# Nanobody design against MraZ

The target was the transcriptional regulator MraZ from Actinomycetota.

Target sequence: MSFTGEFRHSIDAKGRLIVPSRLRDELEDDRIVLAMWPDGCVAMWSGAGWRDLEQRLLQQGRSDRPSRQVVRAIAASAHQDQVDRQGRINVPQGLRDHAGIGREVVVVGALDHGEIWSPEKWEQEQSAVSEGRLDELVQGLDF

Starting nanobody, numbered sequentially along the chain: QVQLVESGGGLVQPGRSLRLSCAASGYTGGILYMAWYRQAPGKQRELVASINFFGITNYADSVKGRFTISRDNGKNTVYLQMNSLKPEDTAVYYCNVGSGKYWGQGTQVTVSS

Predicted structure:
Amino acid sequence: MSFTGEFRHSIDAKGRLIVPSRLRDELEDDRIVLAMWPDGCVAMWSGAGWRDLEQRLLQQGRSDRPSRQVVRAIAASAHQDQVDRQGRINVPQGLRDHAGIGREVVVVGALDHGEIWSPEKWEQEQSAVSEGRLDELVQGLDF
Amino acid sequence: QVQLVESGGGLVQPGRSLRLSCAASGYTGGILYMAWYRQAPGKQRELVASINFFGITNYADSVKGRFTISRDNGKNTVYLQMNSLKPEDTAVYYCNVGSGKYWGQGTQVTVSS
């Protein structure tokens, strides 16, 4: 089960977004959980991926206030939905506000989950790699 | 098992800069809280800076304005940019995950003329 690829889509007037078919094929019974994610995007989880994330959050998440703040942000923002017959999910306004999403979005795979970005924020994220700063980003990696 | 490896320490003159990094391996998923501590000889280990999964930071008063903690969004790696170093910053710097649960071996920072 792996989320890969980059897809450009639009959110409709009712707040719904087409789930790219490649990503939909990775879903269990068409179930999706959306939640706030770092860097100002929305994470998109399969049902199985969300259950795994929950276990990891419980393992780490309650020993100190900064960790509890993270668990609260993710869990309270979580929106469970099922892909409809037309291949769409609802993206709640609170999550769209978090990500700065208007009409246009970029949906990307991040292996164990997908991510929904505004095009502007996604371009900024890509600029660090395309500007040749990759050496700085990988500095300190163990090879 | 979880391993933390610090790097970037060294001997530098006062006023210079160093950048520390800490890579966590063996950890499944995102790490909710990462921190840098330091320990000078004969003193207790003290928090220098911390950062959580959403990028919320905290700093010791003695380093505010000079040190910047950051983390890589796609990796379990935390960085400490140390500017305007002073002799009193001399210590072994430790990476910490899980509020004291996992510690690195430490990297020496020495600031002397």

All structures and outcomes here are a model's predictions, and real binding may differ.

## The CDR1 and CDR2 loops

The first candidate carried I31H in CDR1, where the isoleucine only grazed target Q60. It was predicted to bind far more weakly than the starting design, which remained the incumbent. The model could not place it reliably, and so marginal a contact does not explain the loss.

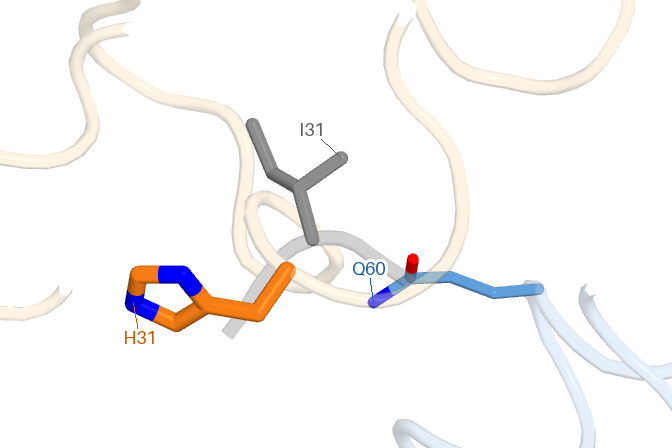
I31H overlaid on the earlier pose near target Q60, with the old side chain gray, the new one orange and the target blue. Here and below, any dashes link polar atoms that lie close in one sampled model; the text follows the consensus of the predictions, so the two can differ.

The next candidate combined Y27L in CDR1 with F54N in CDR2. The tyrosine had hydrogen-bonded to target Q60, while the phenylalanine lay against target M36, W37, P38, V70, A73 and I74. A much weaker binder was expected, and no dependable pose emerged. A small polar amide probably suits that hydrophobic patch poorly, though either edit could have been responsible.

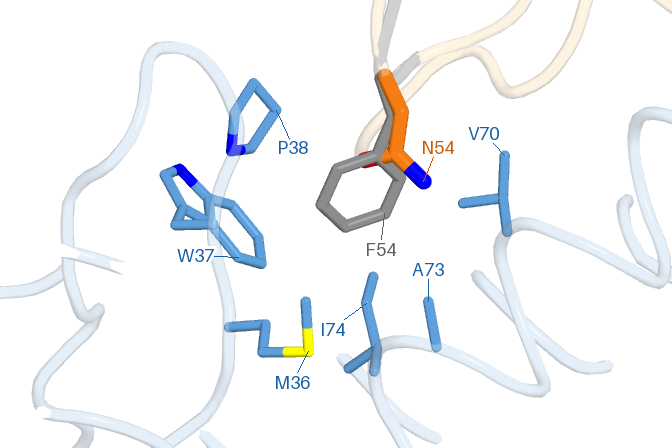
F54N overlaid on the earlier pose among target M36, W37, P38, V70, A73 and I74.

I56N replaced a CDR2 isoleucine that brushed target Q69. By the model, this candidate was far less likely to bind. It had no settled placement, and the light original contact leaves the cause unclear.

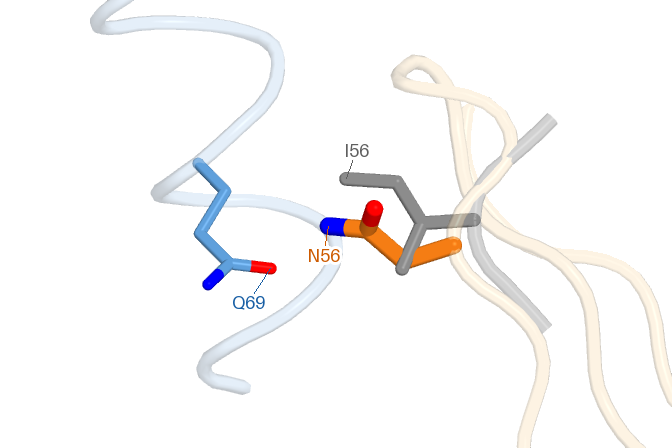
I56N overlaid on the earlier pose beside target Q69.

F53Y added a hydroxyl to a CDR2 ring resting on target W37, P38, V70 and I74. Predicted binding fell sharply. The model found no reliable complex, perhaps because the hydroxyl needed room and a polar partner that these surroundings did not offer.

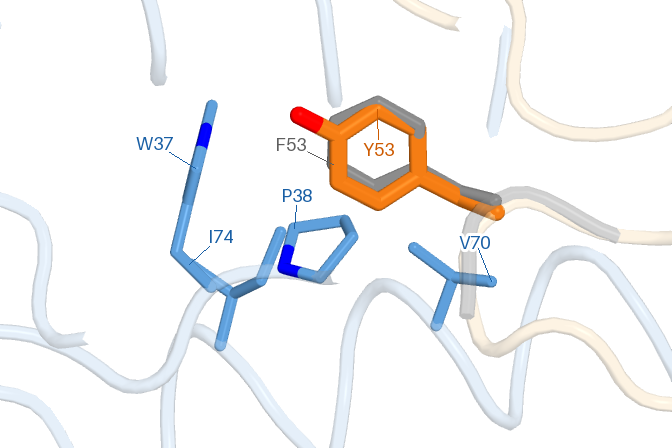
F53Y overlaid on the earlier pose against target W37, P38, V70 and I74.

G29W and Y33R came together in CDR1, where the glycine had skimmed target R56 and the tyrosine had leaned on target P66. The pair was expected to be a far weaker binder, so the starting design still stood. With no trustworthy pose, the added bulk and the added charge both remained possible causes.

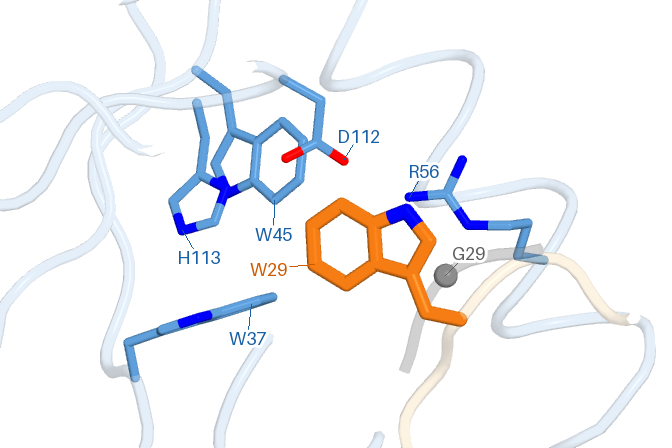
G29W overlaid on the earlier pose near target W37, W45, R56, D112 and H113.

## Around target P66 and Q69

Y33V shortened the side chain on target P66, and the accompanying N58D changed a CDR2 residue with no lasting target contact. This candidate was predicted to bind more tightly and became the incumbent. Binder V33 met target P66 and S67, while target Q69 gained a hydrogen bond from binder N52 and packing from binder I56. The compact valine may have let CDR2 settle closer, although N58D could also have contributed.

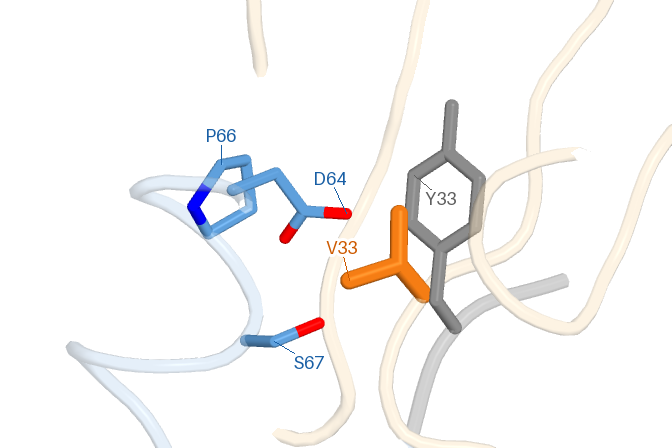
Y33V beside target D64, P66 and S67.

N52I altered the CDR2 asparagine that touched target P66 and V70 and hydrogen-bonded to the target's Q69 and P66 backbone. The model made binding much less likely and gave no reliable pose. An isoleucine side chain cannot form those hydrogen bonds, which probably helped position the loop.

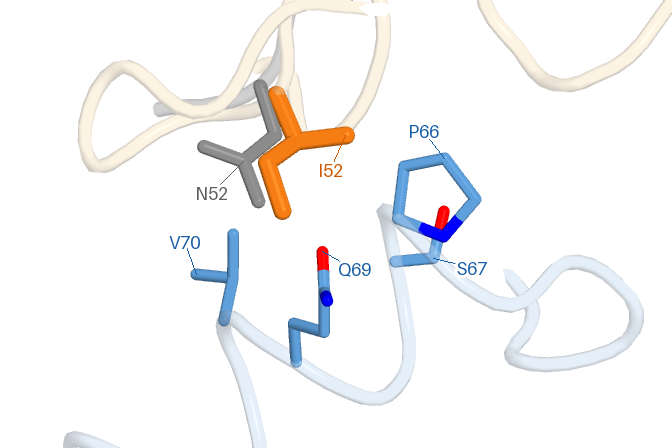
N52I overlaid on the earlier pose among target P66, S67, Q69 and V70.

## CDR1 and the helix bearing target R56

G29Y put a ring on the glycine that lightly touched target R56. Predicted binding was essentially unchanged, and the incumbent stayed. The tyrosine reached target D112, a contact that apparently brought little net benefit.

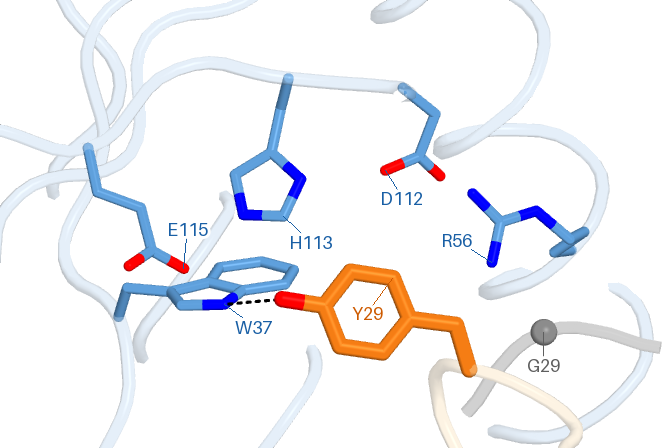
G29Y near target W37, R56, D112, H113 and E115.

G30P and L32F changed two CDR1 residues whose backbones hydrogen-bonded to target Q60; the leucine also lay against target L57, Q60, S67 and V70. The result was expected to be a stronger binder, and both edits were carried forward. The proline rested on target W37, and the phenylalanine on target R56, L57, Q60 and V70. New hydrogen bonds joined the binder's T28 backbone to target R56 and binder S99 to target S67, though binder K75 approached the like-charged target R133. A stiffer loop and a broader nonpolar face may both have helped.

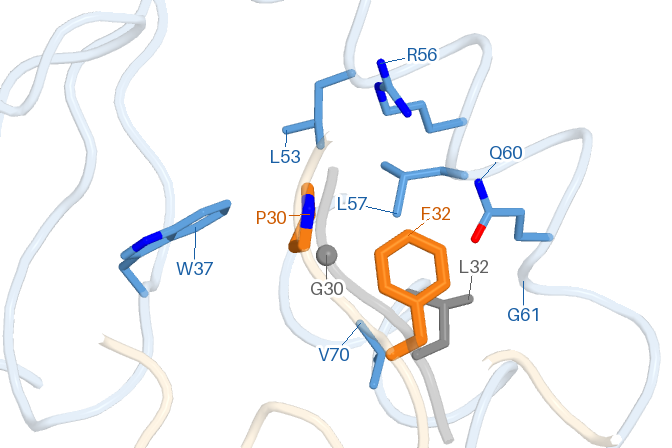
G30P and L32F among target W37, L53, R56, L57, Q60 and V70.

G29Y, at the fringe of target R56, was then paired with V33Y, at the valine touching target P66 and S67. This candidate was predicted to bind far more weakly and could not be placed with confidence. Since G29Y alone had been neutral in an earlier incumbent, bulk at binder position 33 was the likelier cause.

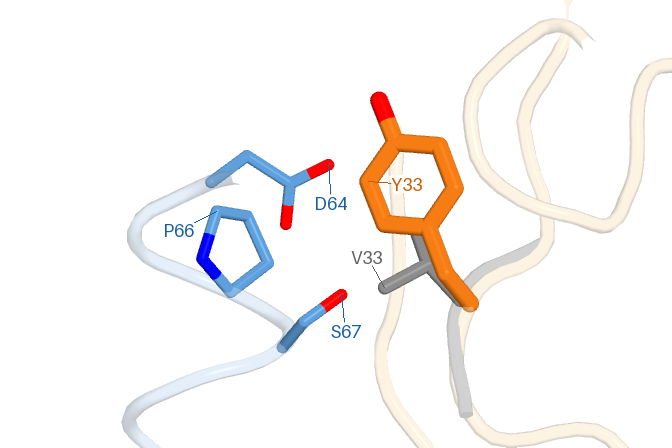
V33Y overlaid on the earlier pose beside target D64, P66 and S67.

## CDR2 at target W37 and P38

F53V exchanged the ring on target W37, P38, V70 and I74 for a small branched side chain. By the model, binding became more likely, making this the incumbent. The valine kept only target P38, and the pose shifted: binder F32 reached target L53, binder I56 reached target R65, and binder S50 hydrogen-bonded to target D64. Target Q60 lost its contacts with binder Y27 and F32, and binder K75 moved away from target R133. The benefit plausibly came from this reseating, since the valine itself covered less surface.

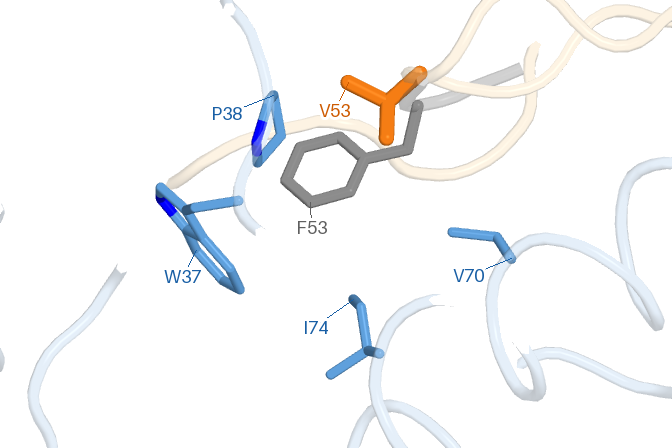
F53V facing target W37, P38, V70 and I74.

V53M lengthened the side chain that now touched target P38 alone. Tighter binding was predicted, and methionine was kept. It recovered target W37 and V70, while binder S99 gained a hydrogen bond to the backbone of target G61. A flexible nonpolar chain may fill this space without the constraints of a rigid ring.

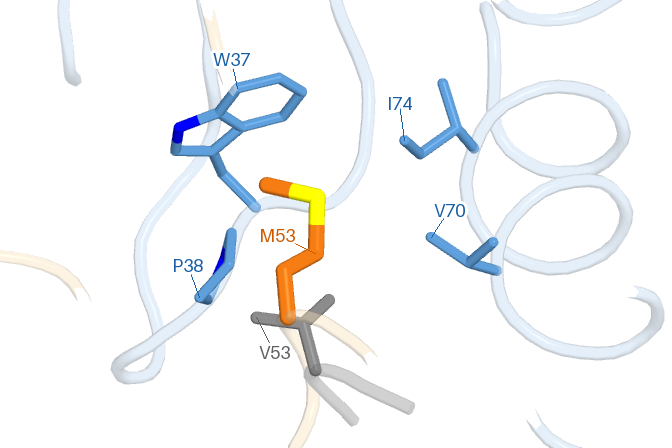
V53M facing target W37, P38, V70 and I74.

## CDR1 along target L53 to L57

F32L restored leucine where the ring lay against target L53, R56, L57, V70 and I74. The candidate was expected to be a weaker binder. Leucine touched only target L57 and Q60, and the pose moved. Binder Y27 regained its bond to target Q60, among other gains, but binder P30, S50 and I56 lost target W37, D64 and R65, respectively. The larger ring therefore seemed to hold the incumbent's orientation.

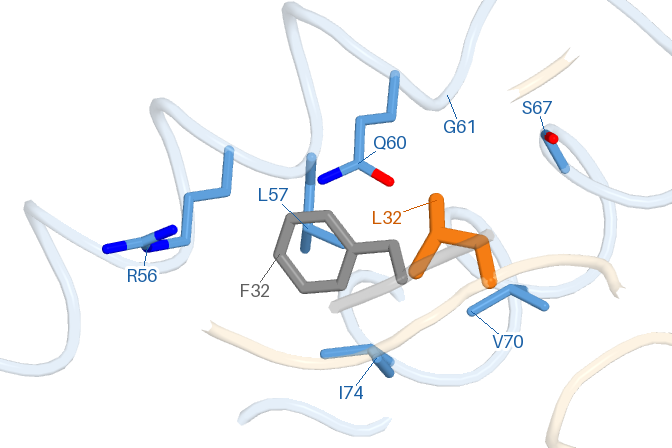
F32L among target R56, L57, Q60, S67, V70 and I74.

T28V swapped a hydroxyl for a methyl on a CDR1 residue in glancing contact with target R56. Expected binding stayed about level, and threonine was retained. Valine made the same faint contact, suggesting that the hydroxyl mattered little.

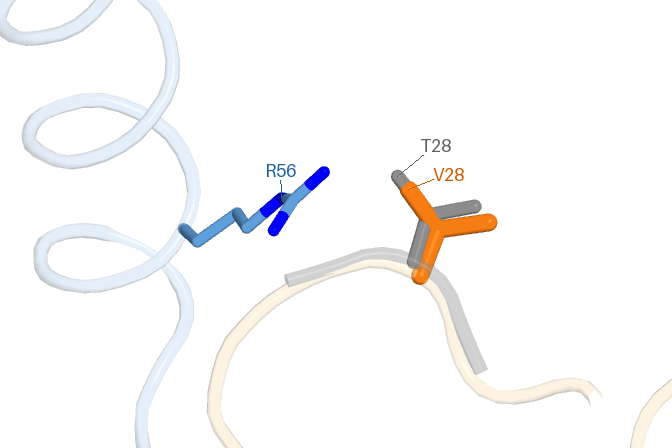
T28V beside target R56.

P30F and M53F introduced two aromatic rings. The proline had touched target W37 and L53, with a backbone hydrogen bond to target R56, and the methionine had covered target W37, P38 and V70. Together the edits made binding less likely, by the model. Binder F30 reached target W37, W45, L53 and H113, and binder F53 matched the methionine's partners. However, binder F32, S50 and I56 lost the contacts that had arrived with F53V. The ring at binder position 53 may have undone that seating, though its effect was not isolated.

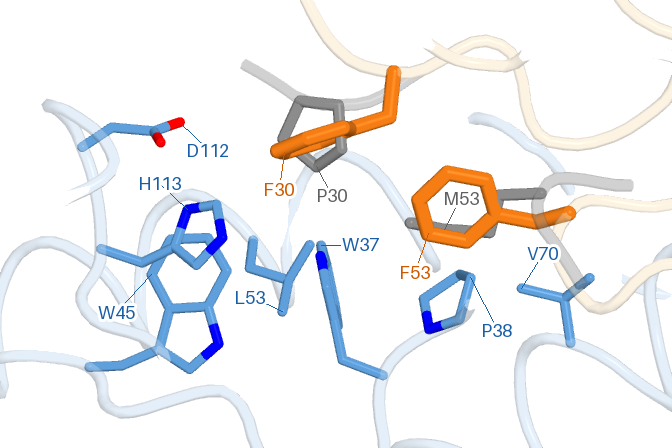
P30F and M53F among target W37, P38, W45, L53, V70 and H113.

## The target's Q60 to S67 stretch

T57F in CDR2 was combined with S99R in CDR3. The threonine had grazed target R65 and P66, while the serine hydrogen-bonded to the target's Q60 and G61 backbone. The pair was predicted to bind more weakly. Binder F57 made a backbone hydrogen bond to target R65, but binder R99 merely rested on target Q60. Losing the serine's bonds may have outweighed the gain, although neither edit was tried alone.

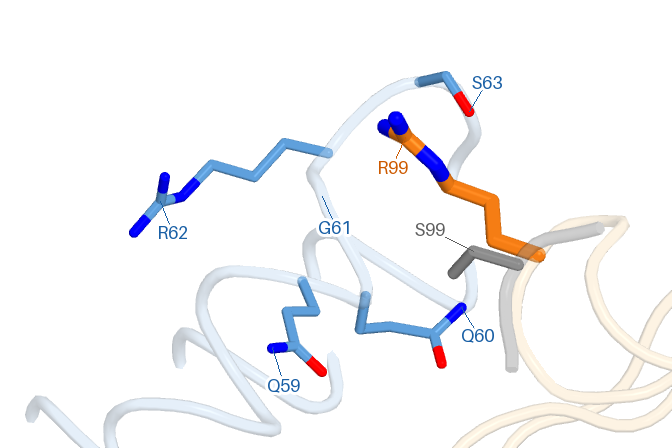
S99R near target Q59, Q60, G61, R62 and S63.

V33Y by itself enlarged the CDR1 valine that sat against target S67. A far weaker binder was expected. The tyrosine pressed on target D64 and P66. Despite some new contacts elsewhere, the hydrogen bonds from binder S50 to target D64 and from binder N52 to target Q69 disappeared, as did binder I56's contact with target R65. The ring probably propped CDR2 away from this stretch.

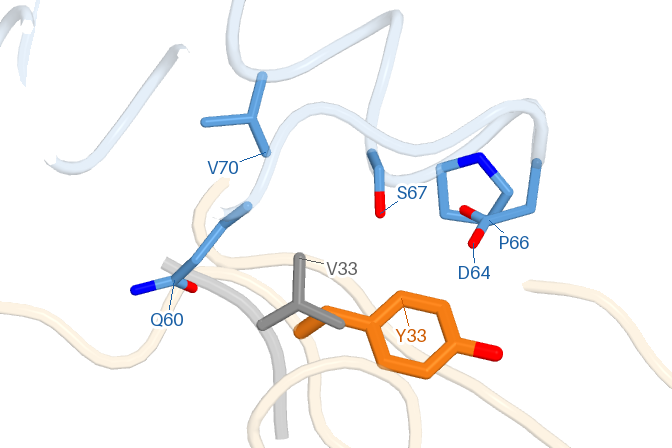
V33Y among target Q60, D64, P66, S67 and V70.

## The interface as a whole

The best design was the incumbent established by V53M. It differed from the start by G30P, L32F, Y33V, F53M and N58D, and was predicted to bind far more tightly, with a confidently modelled interface.

Final nanobody: QVQLVESGGGLVQPGRSLRLSCAASGYTGPIFVMAWYRQAPGKQRELVASINMFGITDYADSVKGRFTISRDNGKNTVYLQMNSLKPEDTAVYYCNVGSGKYWGQGTQVTVSS

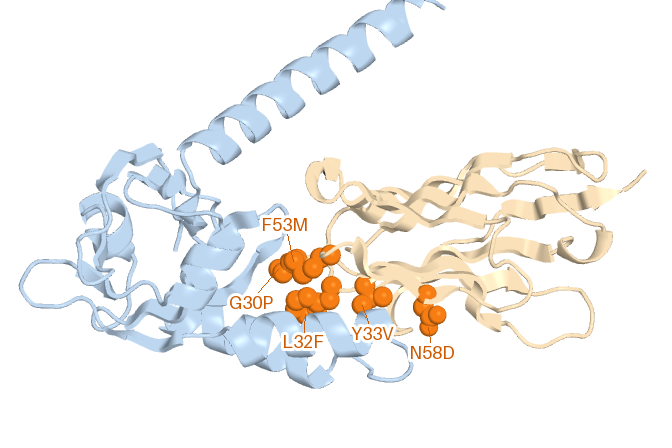
The final complex, with the target pale blue, the binder pale orange and side chains that differ from the start as orange spheres.

The predictions favored nonpolar cover for the target's W37, P38 and neighboring helices. On the binder, that meant an aromatic ring at position 32, flexible methionine at 53, the original phenylalanine at 54 and proline at 30, though the last two were never varied alone. Along the target's Q60 to Q69 stretch, they favored a compact valine at binder position 33 and isoleucine at 56, with short polar side chains at binder S50, N52 and S99 supplying hydrogen bonds.

The edits to avoid, by the model, were tyrosine at binder position 33 or 53, leucine at 32, isoleucine at 52, histidine at 31 and asparagine at 56. Extra contact from a larger side chain was no guarantee of tighter predicted binding, and the favored residues were those that appeared to let CDR1 and CDR2 sit against the target together.